Researcher: The target is a ribonuclease P protein component from Gigasporaceae.

Target sequence: MLNFSIRQRITTVAVLIFNQNNKRWLVSKGKKPTESKETKGVTKPPKPVPYLLLKDTHSIDDDTLRGIMTNRTFPRIRNDLFTLIVRPWRENDTYYTKKSREIITTYRLQTVVSKKLVSKLATVRNRIKRRIREAARYALPSVGRVRHDYLFLAGLNVYNVSWKELCVAVENAVGNPKLYKTGNRPDR

Starting minibinder: SLDEYEAMLEKEALEKILPNAKENHELIVAQGGSGKAIAKQYEEFMEYVQSLIDELEAKLDAAEAAQ

Backbone model:
Amino acid sequence: MLNFSIRQRITTVAVLIFNQNNKRWLVSKGKKPTESKETKGVTKPPKPVPYLLLKDTHSIDDDTLRGIMTNRTFPRIRNDLFTLIVRPWRENDTYYTKKSREIITTYRLQTVVSKKLVSKLATVRNRIKRRIREAARYALPSVGRVRHDYLFLAGLNVYNVSWKELCVAVENAVGNPKLYKTGNRPDR
Amino acid sequence: SLDEYEAMLEKEALEKILPNAKENHELIVAQGGSGKAIAKQYEEFMEYVQSLIDELEAKLDAAEAAQ
């Protein structure tokens, strides 16, 4: 099967960069496999990926996080890798960065990995958290909405899933219109 | 060709990202102050996405001219 990307119809910026690297790598160096996370082989981009937009991902405060986890009415998307729960901010909600106390103008992101249900090993849980955070850094500017909280309840399968599949799953979840129904969304 | 079809699908998908990013950009700009730096990053992101679209358009144009 030559074209798994056509079947998936993936639009994640990370995946597009990966696809372009694979084509140049295969043509110029023969059929050596390339690393899925390589960004250095990107052909002639006029500017680097706007990685800085996502660098300071802001976590969700504990009280709000508890409310998200207990309130079953918040919209959610479930797949083999995680459950994504999205909470729209209320019109008057204002959140501040922890260090500089600046207003957060975009969104907040939290990944939760259960010790009991997923892994007692901190190294396993931290890898899962990192992989979700990295995929979400590309997905949120692309298909996400500002003034929302994004909670990922991640499962063990995130540990070994391919980067391409993880990016697809995160983008499809974040961009799912069910998360953003008008009747449940605060003023944007 | 299959490569051309793939490029067209990727271009169409990227073109759907820009309206969403524009909506978010407008909301960030409305907040002023600390939002100005983030708004500039969204502008750079949209420029980057447009550059990917332009590359895919050039590829499709070159393939058409080769026929």
């Amino acid at each position: 099967m030559l074209n798994f990307s056509i079947r998936q119809r993936i639009t994640t910026v990370a995946v597009l960069i990966f696809n372009q690297n694979n084509k140049r790598w295969l043509v110029s160096k023969g059929k050596k496999p390339t690393e899925s996370k390589e960004t250095k082989g990107v052909t002639k981009p006029p500017k680097p990926v706007p990685y800085l937009l996502l660098k300071d991902t802001h976590s969700i405060d504990d009280d709000t996080l508890r409310g998200i986890m207990t309130n079953r009415t918040f919209p959610r998307i479930r797949n083999d890798l995680f459950t994504l729960i999205v909470r729209p901010w209320r019109e008057n909600d204002t959140y501040y960065t922890k260090k500089s106390r600046e207003i957060i103008t975009t969104y907040r992101l939290q990944t939760v990995v259960s010790k009991k249900l997923v892994s007692k090993l901190a190294t396993v849980r931290n890898r899962i958290k990192r992989r979700i955070r990295e995929a979400a850094r590309y997905a949120l500017p692309s298909v996400g909405r500002v003034r929302h909280d994004y909670l990922f309840l991640a499962g063990l399968n995130v540990y070994n899933v391919s980067w391409k599949e993880l990016c697809v799953a995160v983008e499809n979840a974040v961009g799912n219109p069910k998360l953003y129904k008008t009747g449940n969304r605060p003023d944007r | 060709s299959l490569d051309e079809y793939e490029a067209m699908l990727e271009k169409e998908a990227l073109e759907k990202i820009l309206p969403n990013a524009k909506e978010n950009h407008e909301l960030i700009v409305a907040q002023g102050g600390s939002g100005k730096a983030i708004a500039k990053q969204y502008e750079e992101f949209m420029e980057y996405v447009q550059s990917l679209i332009d590359e895919l358009e050039a590829k499709l144009d070159a393939a058409e001219a080769a026929q």

All structures and binding effects discussed here are computed, not measured.

What happens with Glu6→Lys, Glu23→Tyr and Phe45→Lys in the binder?

Modeller: The variant underperforms the start in silico, so the start remains the running best. On helix 1, position 6 has no steady contact either way, while Tyr23 trades a salt bridge with target Arg145 for packing and a backbone hydrogen bond. On helix 2, Phe45 lay against target Pro50, Pro141 and Ser142. Lys45 hydrogen-bonds to the last two and meets target Leu52 in a shifted pose, but a charge may suit this largely nonpolar patch less.

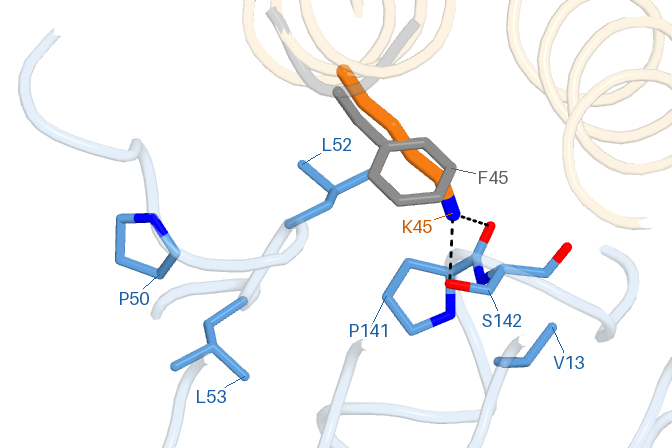
Phe45→Lys near target Pro50, Pro141 and Ser142, with the old side chain gray, the new one orange and target residues blue. Each close-up shows one of several predicted models, with close polar atoms joined by dashes; the discussion ignores those that don't recur across predictions.

Researcher: And Leu2→Tyr with Asn24→Trp?

Modeller: This pair is expected to reduce affinity sharply, and no reliable complex emerges. Leu2 only grazed the target, but Asn24, on helix 1, hydrogen-bonded to the backbone of target Gly144 and Val146. A bulky indole probably cannot reproduce those bonds.

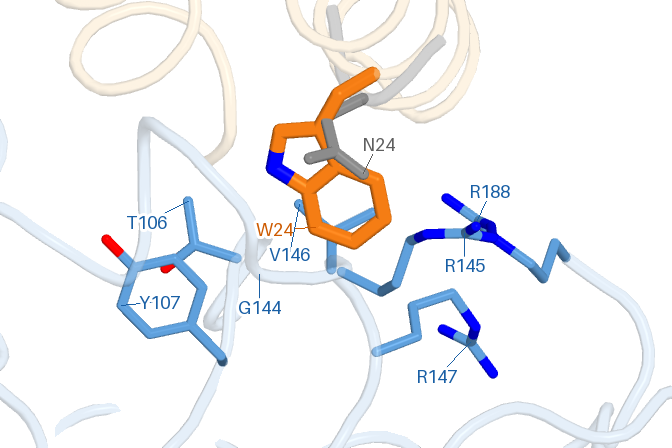
Asn24→Trp, overlaid on the earlier pose, near target Gly144, Arg145 and Val146.

Researcher: What about Leu14→Tyr and Asn24→Asp?

Modeller: It also underperforms badly in silico, with its placement uncertain. Leu14, on helix 1, rested against target Leu16. Aspartate has asparagine's shape but lacks the amide's hydrogen-bond donor, which may matter against the target backbone, though either substitution could be responsible.

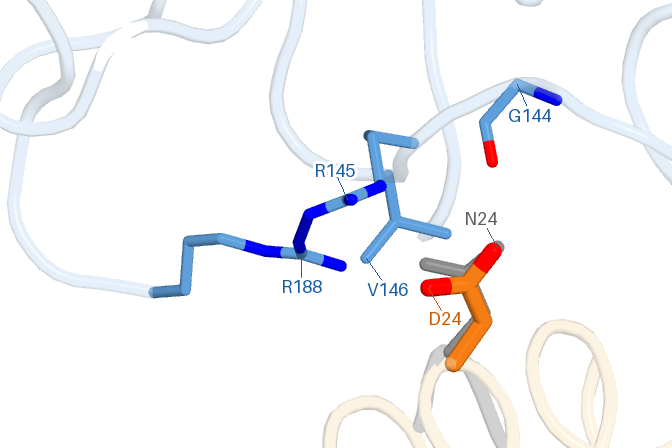
Asn24→Asp, overlaid on the earlier pose, near target Gly144 and Val146.

Researcher: How do Gln31→Lys and Glu55→Ala fare?

Modeller: Predicted affinity is about unchanged, and the start is kept. Gln31, late in helix 1, hydrogen-bonded to the backbone of target Thr105. In a shifted pose, Lys31 instead sits near the like charge of target Arg147, while Ala55 gives up a faint touch on target Gln20. Neither contact seems essential.

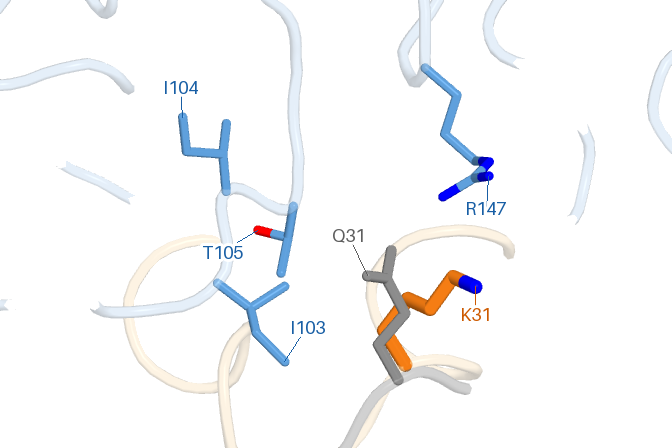
Gln31→Lys near target Thr105 and Arg147.

Researcher: And Glu6→Asp with Leu52→Asn?

Modeller: It roughly ties the running best in silico and is not adopted. The pose moves, but position 6 still has no steady partner. Binder Leu52, on helix 2, only brushed target Leu16 and Gln20, and Asn52 still brushes Gln20, so there was probably little to lose.

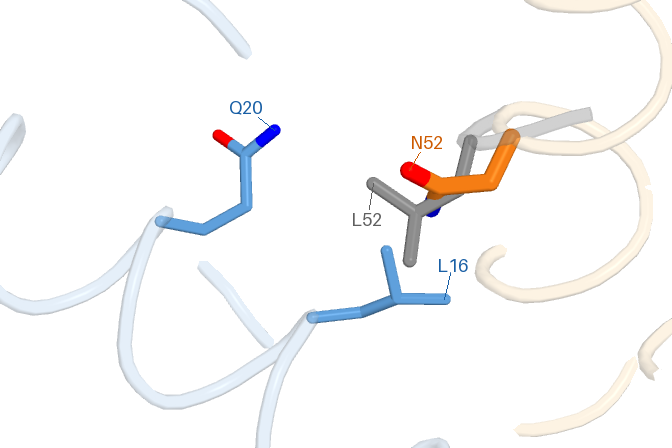
Binder Leu52→Asn near target Leu16 and Gln20.

Researcher: What do Asn20→Ser, Gln41→Tyr and Glu55→Ile do?

Modeller: Together they are expected to reduce affinity greatly, leaving no dependable pose. Glu55 was peripheral. Asn20, on helix 1, hydrogen-bonded to the backbone of target Ser142 and Gly144, and Gln41, on helix 2, to that of target Leu53. Serine may be too short and tyrosine too bulky to replace these amides.

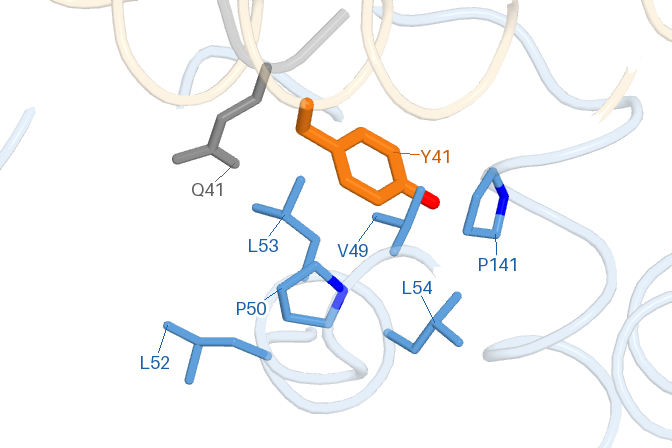
Gln41→Tyr near target Leu52 and Leu53.

Researcher: Suppose we take Asn24→Tyr, Ile28→Glu and Gln31→Asn.

Modeller: That variant underperforms by a wide margin in silico, and its docking is unresolved. Asn24 and Ile28 both leaned on target Val146, and Gln31 reached target Thr105. Losing an amide, putting a charge beside valine and shortening that reach could each contribute.

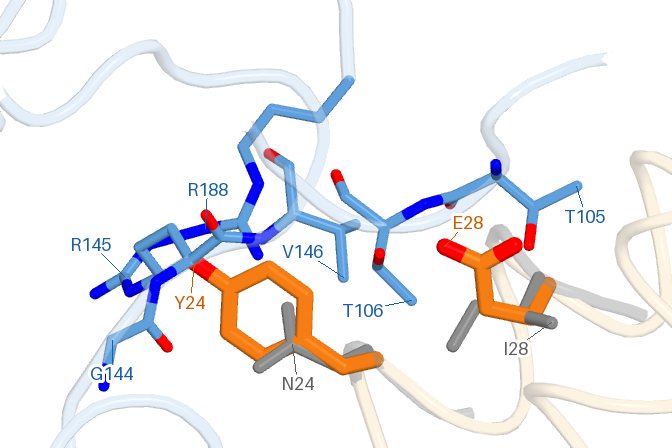
Asn24→Tyr and Ile28→Glu, overlaid on the earlier pose, near target Gly144 and Val146.

Researcher: What of Leu27→Val, Ala37→Lys and Phe45→His?

Modeller: These are expected to enhance affinity, and all three enter the new running best. The pose shifts, and Val27, on helix 1, adds target Arg147 to the Val146 contact that leucine made. His45 leaves the two prolines and Ser142 for target Tyr51 and Leu52. Position 37 has no steady contact before or after, and binder Glu47 loses its salt bridge with target Lys47. The compact valine may fit better, but the credit belongs to the set.

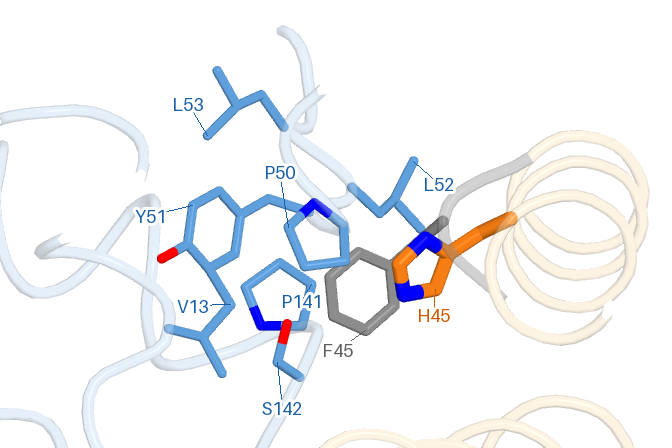
Phe45→His near target Pro50, Tyr51, Leu52 and Pro141.

Researcher: From there, how about Asn20→Tyr and Tyr42→Thr?

Modeller: The variant falls far behind, underperforming in silico with no trustworthy pose. Asn20 held its two backbone bonds and lay against target Val143, while Tyr42, on helix 2, covered target Leu52. A ring probably cannot mimic the amide, and threonine offers less nonpolar surface.

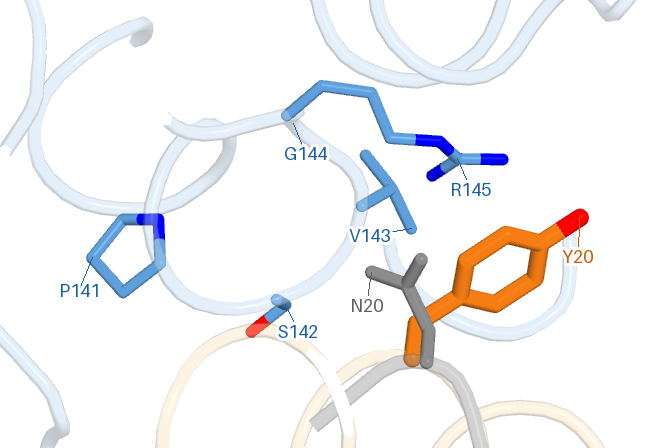
Asn20→Tyr near target Ser142, Val143 and Gly144.

Researcher: And Glu6→Lys with Gln41→Asn?

Modeller: They are expected to reduce affinity steeply, and the binder cannot be placed with confidence. Glu6 had no steady contact, whereas Gln41 rested on target Leu52. Asparagine may be too short there, although the charge reversal at position 6 cannot be excluded.

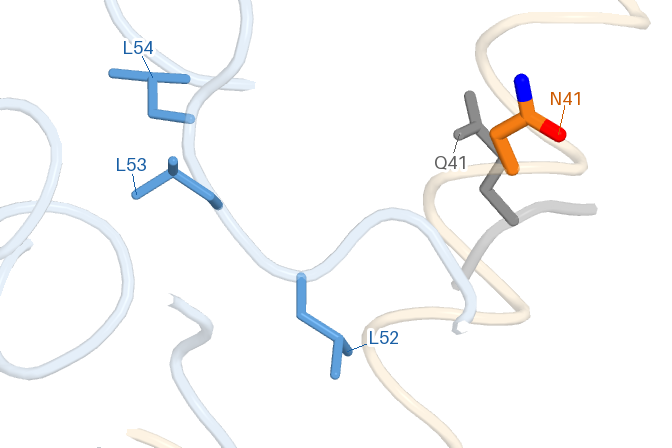
Gln41→Asn near target Leu52 and Leu53.

Researcher: What comes of Val27→Phe and His45→Ala?

Modeller: In silico, the pair underperforms heavily. In a shifted pose, Phe27 keeps target Val146 but loses Arg147, and Ala45 keeps target Leu52 but loses Tyr51. Position 27 may prefer a compact side chain, while a methyl at 45 probably covers too little.

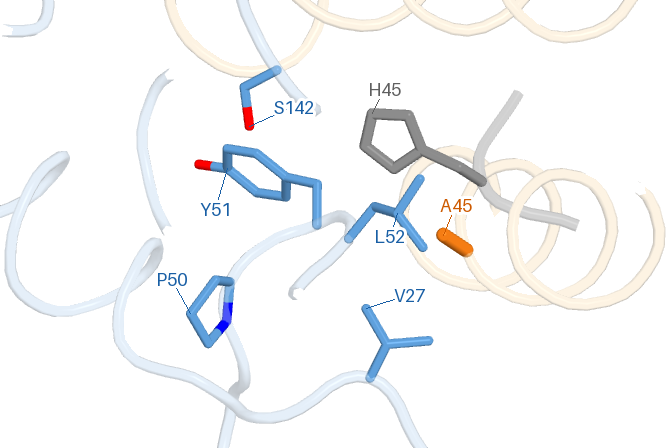
His45→Ala near target Tyr51 and Leu52.

Researcher: How about Asn20→Phe, Val27→Thr and Leu52→Phe?

Modeller: This is expected to reduce affinity markedly, with no convincing complex. Phenylalanine's side chain cannot make Asn20's hydrogen bonds, and threonine brings a hydroxyl to where Val27 met target Val146 and Arg147. Binder Leu52 merely skimmed target Pro48, so it seems a less likely cause.

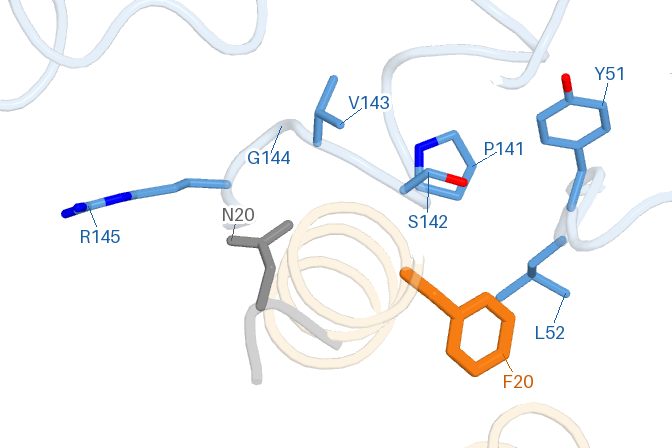
Asn20→Phe, overlaid on the earlier pose, near target Ser142, Val143 and Gly144.

Researcher: And Tyr5→Thr, Asn24→Ala and Gln31→Glu?

Modeller: The combination underperforms severely in silico. Position 5 has no steady contact either way. As the pose shifts, Glu31 trades its backbone bond to target Thr105 for a salt bridge with target Arg147, which Val27 lets go, and His45 gains a hydrogen bond to target Ser142. Ala24, however, loses both backbone bonds and scarcely reaches target Val146, which plausibly outweighs those gains.

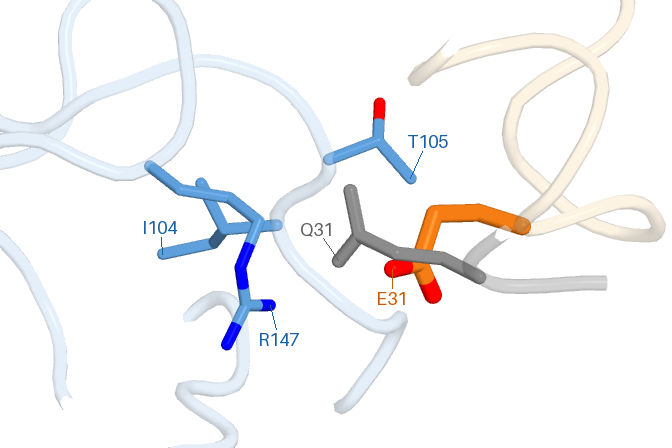
Gln31→Glu near target Thr105 and Arg147.

Researcher: What happens with Leu9→Tyr and Tyr42→Leu?

Modeller: They are expected to reduce affinity substantially. Tyr9, previously a leucine without a steady partner, meets target Ile6 and Ile10, and the shifted helix 1 picks up target Arg9 and Leu16. But Leu42 and His45 both lose target Leu52, suggesting that contacts early in helix 1 cannot replace helix 2's hold.

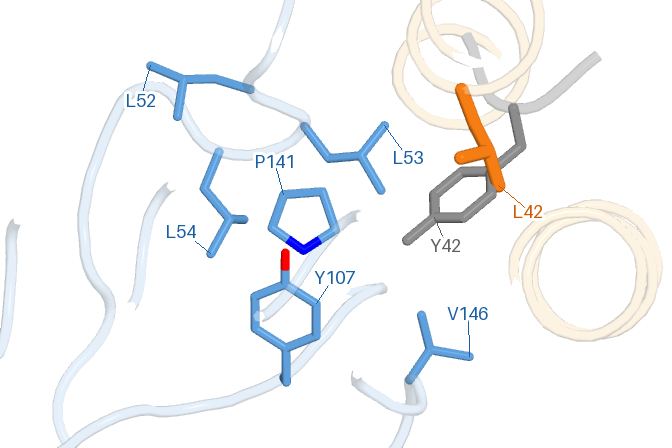
Tyr42→Leu near target Leu52 and Leu53.

Researcher: And Ile38→Val with His45→Phe?

Modeller: This variant strongly outperforms the running best in silico and replaces it. Val38, on helix 2, keeps isoleucine's contact with target Thr106. Where histidine met target Tyr51 and Leu52, Phe45 spans Leu52, Leu53, Pro141 and Ser142, a patch that seems suited to a nonpolar ring. In the new pose, binder Glu10, Leu14 and Gln41 gain target Thr11, Leu16 and Tyr51, respectively. The start also had Phe45, so the advantage over it lies with the changes at 27, 37 and 38 as a group.

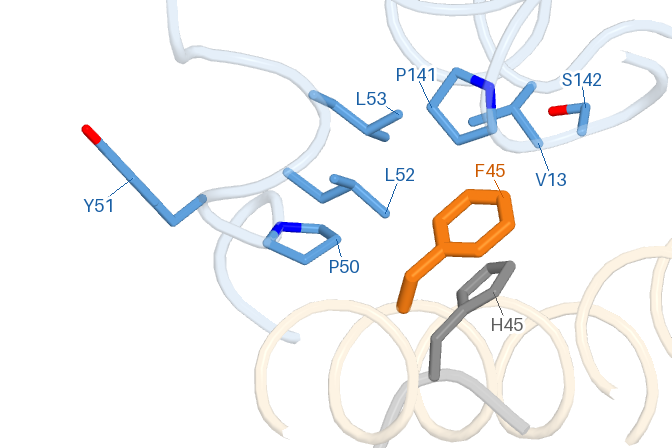
His45→Phe near target Leu52, Leu53, Pro141 and Ser142.

Researcher: From that design, what about Leu9→Ile, Asn20→Tyr and Gln41→Tyr?

Modeller: The trio is expected to reduce affinity considerably. Ile9 loosens leucine's contact with target Arg9, Tyr20 only grazes the loop that asparagine bonded to, and Tyr41 loses target Tyr51 and a hydrogen bond to target Lys55. The shifted pose gives Glu23 a salt bridge with target Arg145, but pulls Glu10 off target Thr11, and Tyr42 and Phe45 off target Leu52. The rings probably fit less well than the amides.

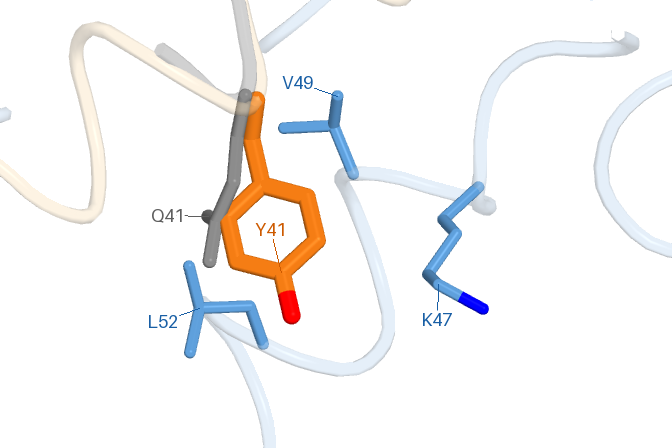
Gln41→Tyr, with the old binder overlaid on the new pose, near target Lys47, Val49 and Leu52.

Researcher: And Glu10→Gln with Tyr42→Lys?

Modeller: It underperforms drastically in silico, yielding no credible pose. Glu10 lay against target Thr11, and Tyr42 against target Leu52. Glutamine is the milder change, so swapping a ring for a charge beside leucine is the likelier cause.

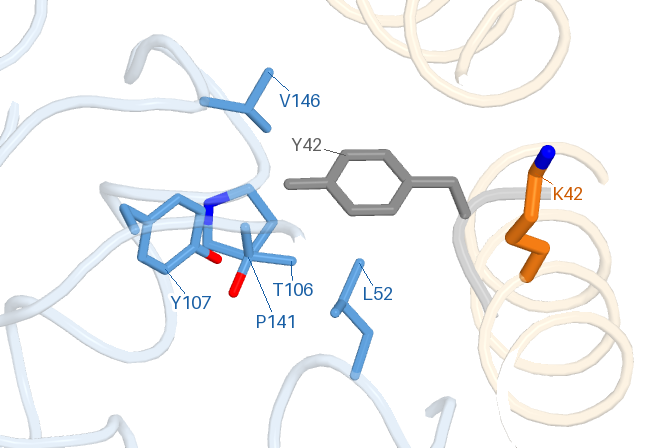
Tyr42→Lys, overlaid on the earlier pose, near target Leu52, Tyr107 and Pro141.

Researcher: Which design is best overall?

Modeller: The one carrying Leu27→Val, Ala37→Lys and Ile38→Val. It far outperforms the start in silico, with a confidently predicted interface.

Final sequence: SLDEYEAMLEKEALEKILPNAKENHEVIVAQGGSGKKVAKQYEEFMEYVQSLIDELEAKLDAAEAAQ

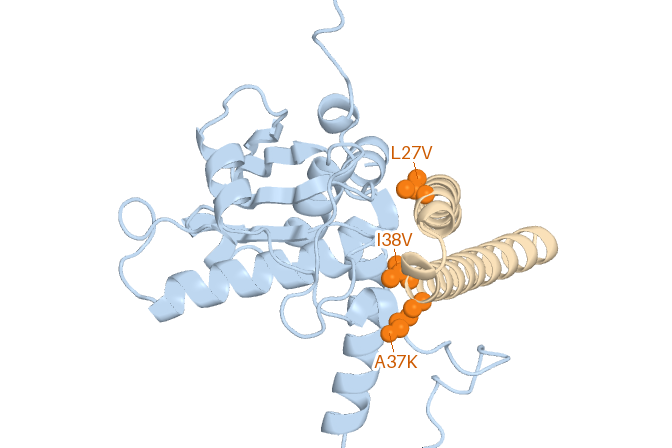
The whole final complex, with the target pale blue, the binder pale orange and side chains that differ from the start as orange spheres.

Researcher: What does this target want from a binder?

Modeller: On helix 1, the predictions favor asparagines at 20 and 24, bonding to the target backbone from Ser142 to Val146, with compact, nonpolar Val27 and Ile28 against target Val146. On helix 2, they favor Val38 against target Thr106, a long amide at 41, and aromatic rings at 42 and 45 around target Leu52. Binder positions 52 and 55 seem more tolerant.

The predictions argue against replacing Asn20, Asn24, Gln41 or Tyr42, against a charge or a tiny side chain at 45, and against giving up backbone bonds for a salt bridge. Every variant combined substitutions, so each preference remains an inference.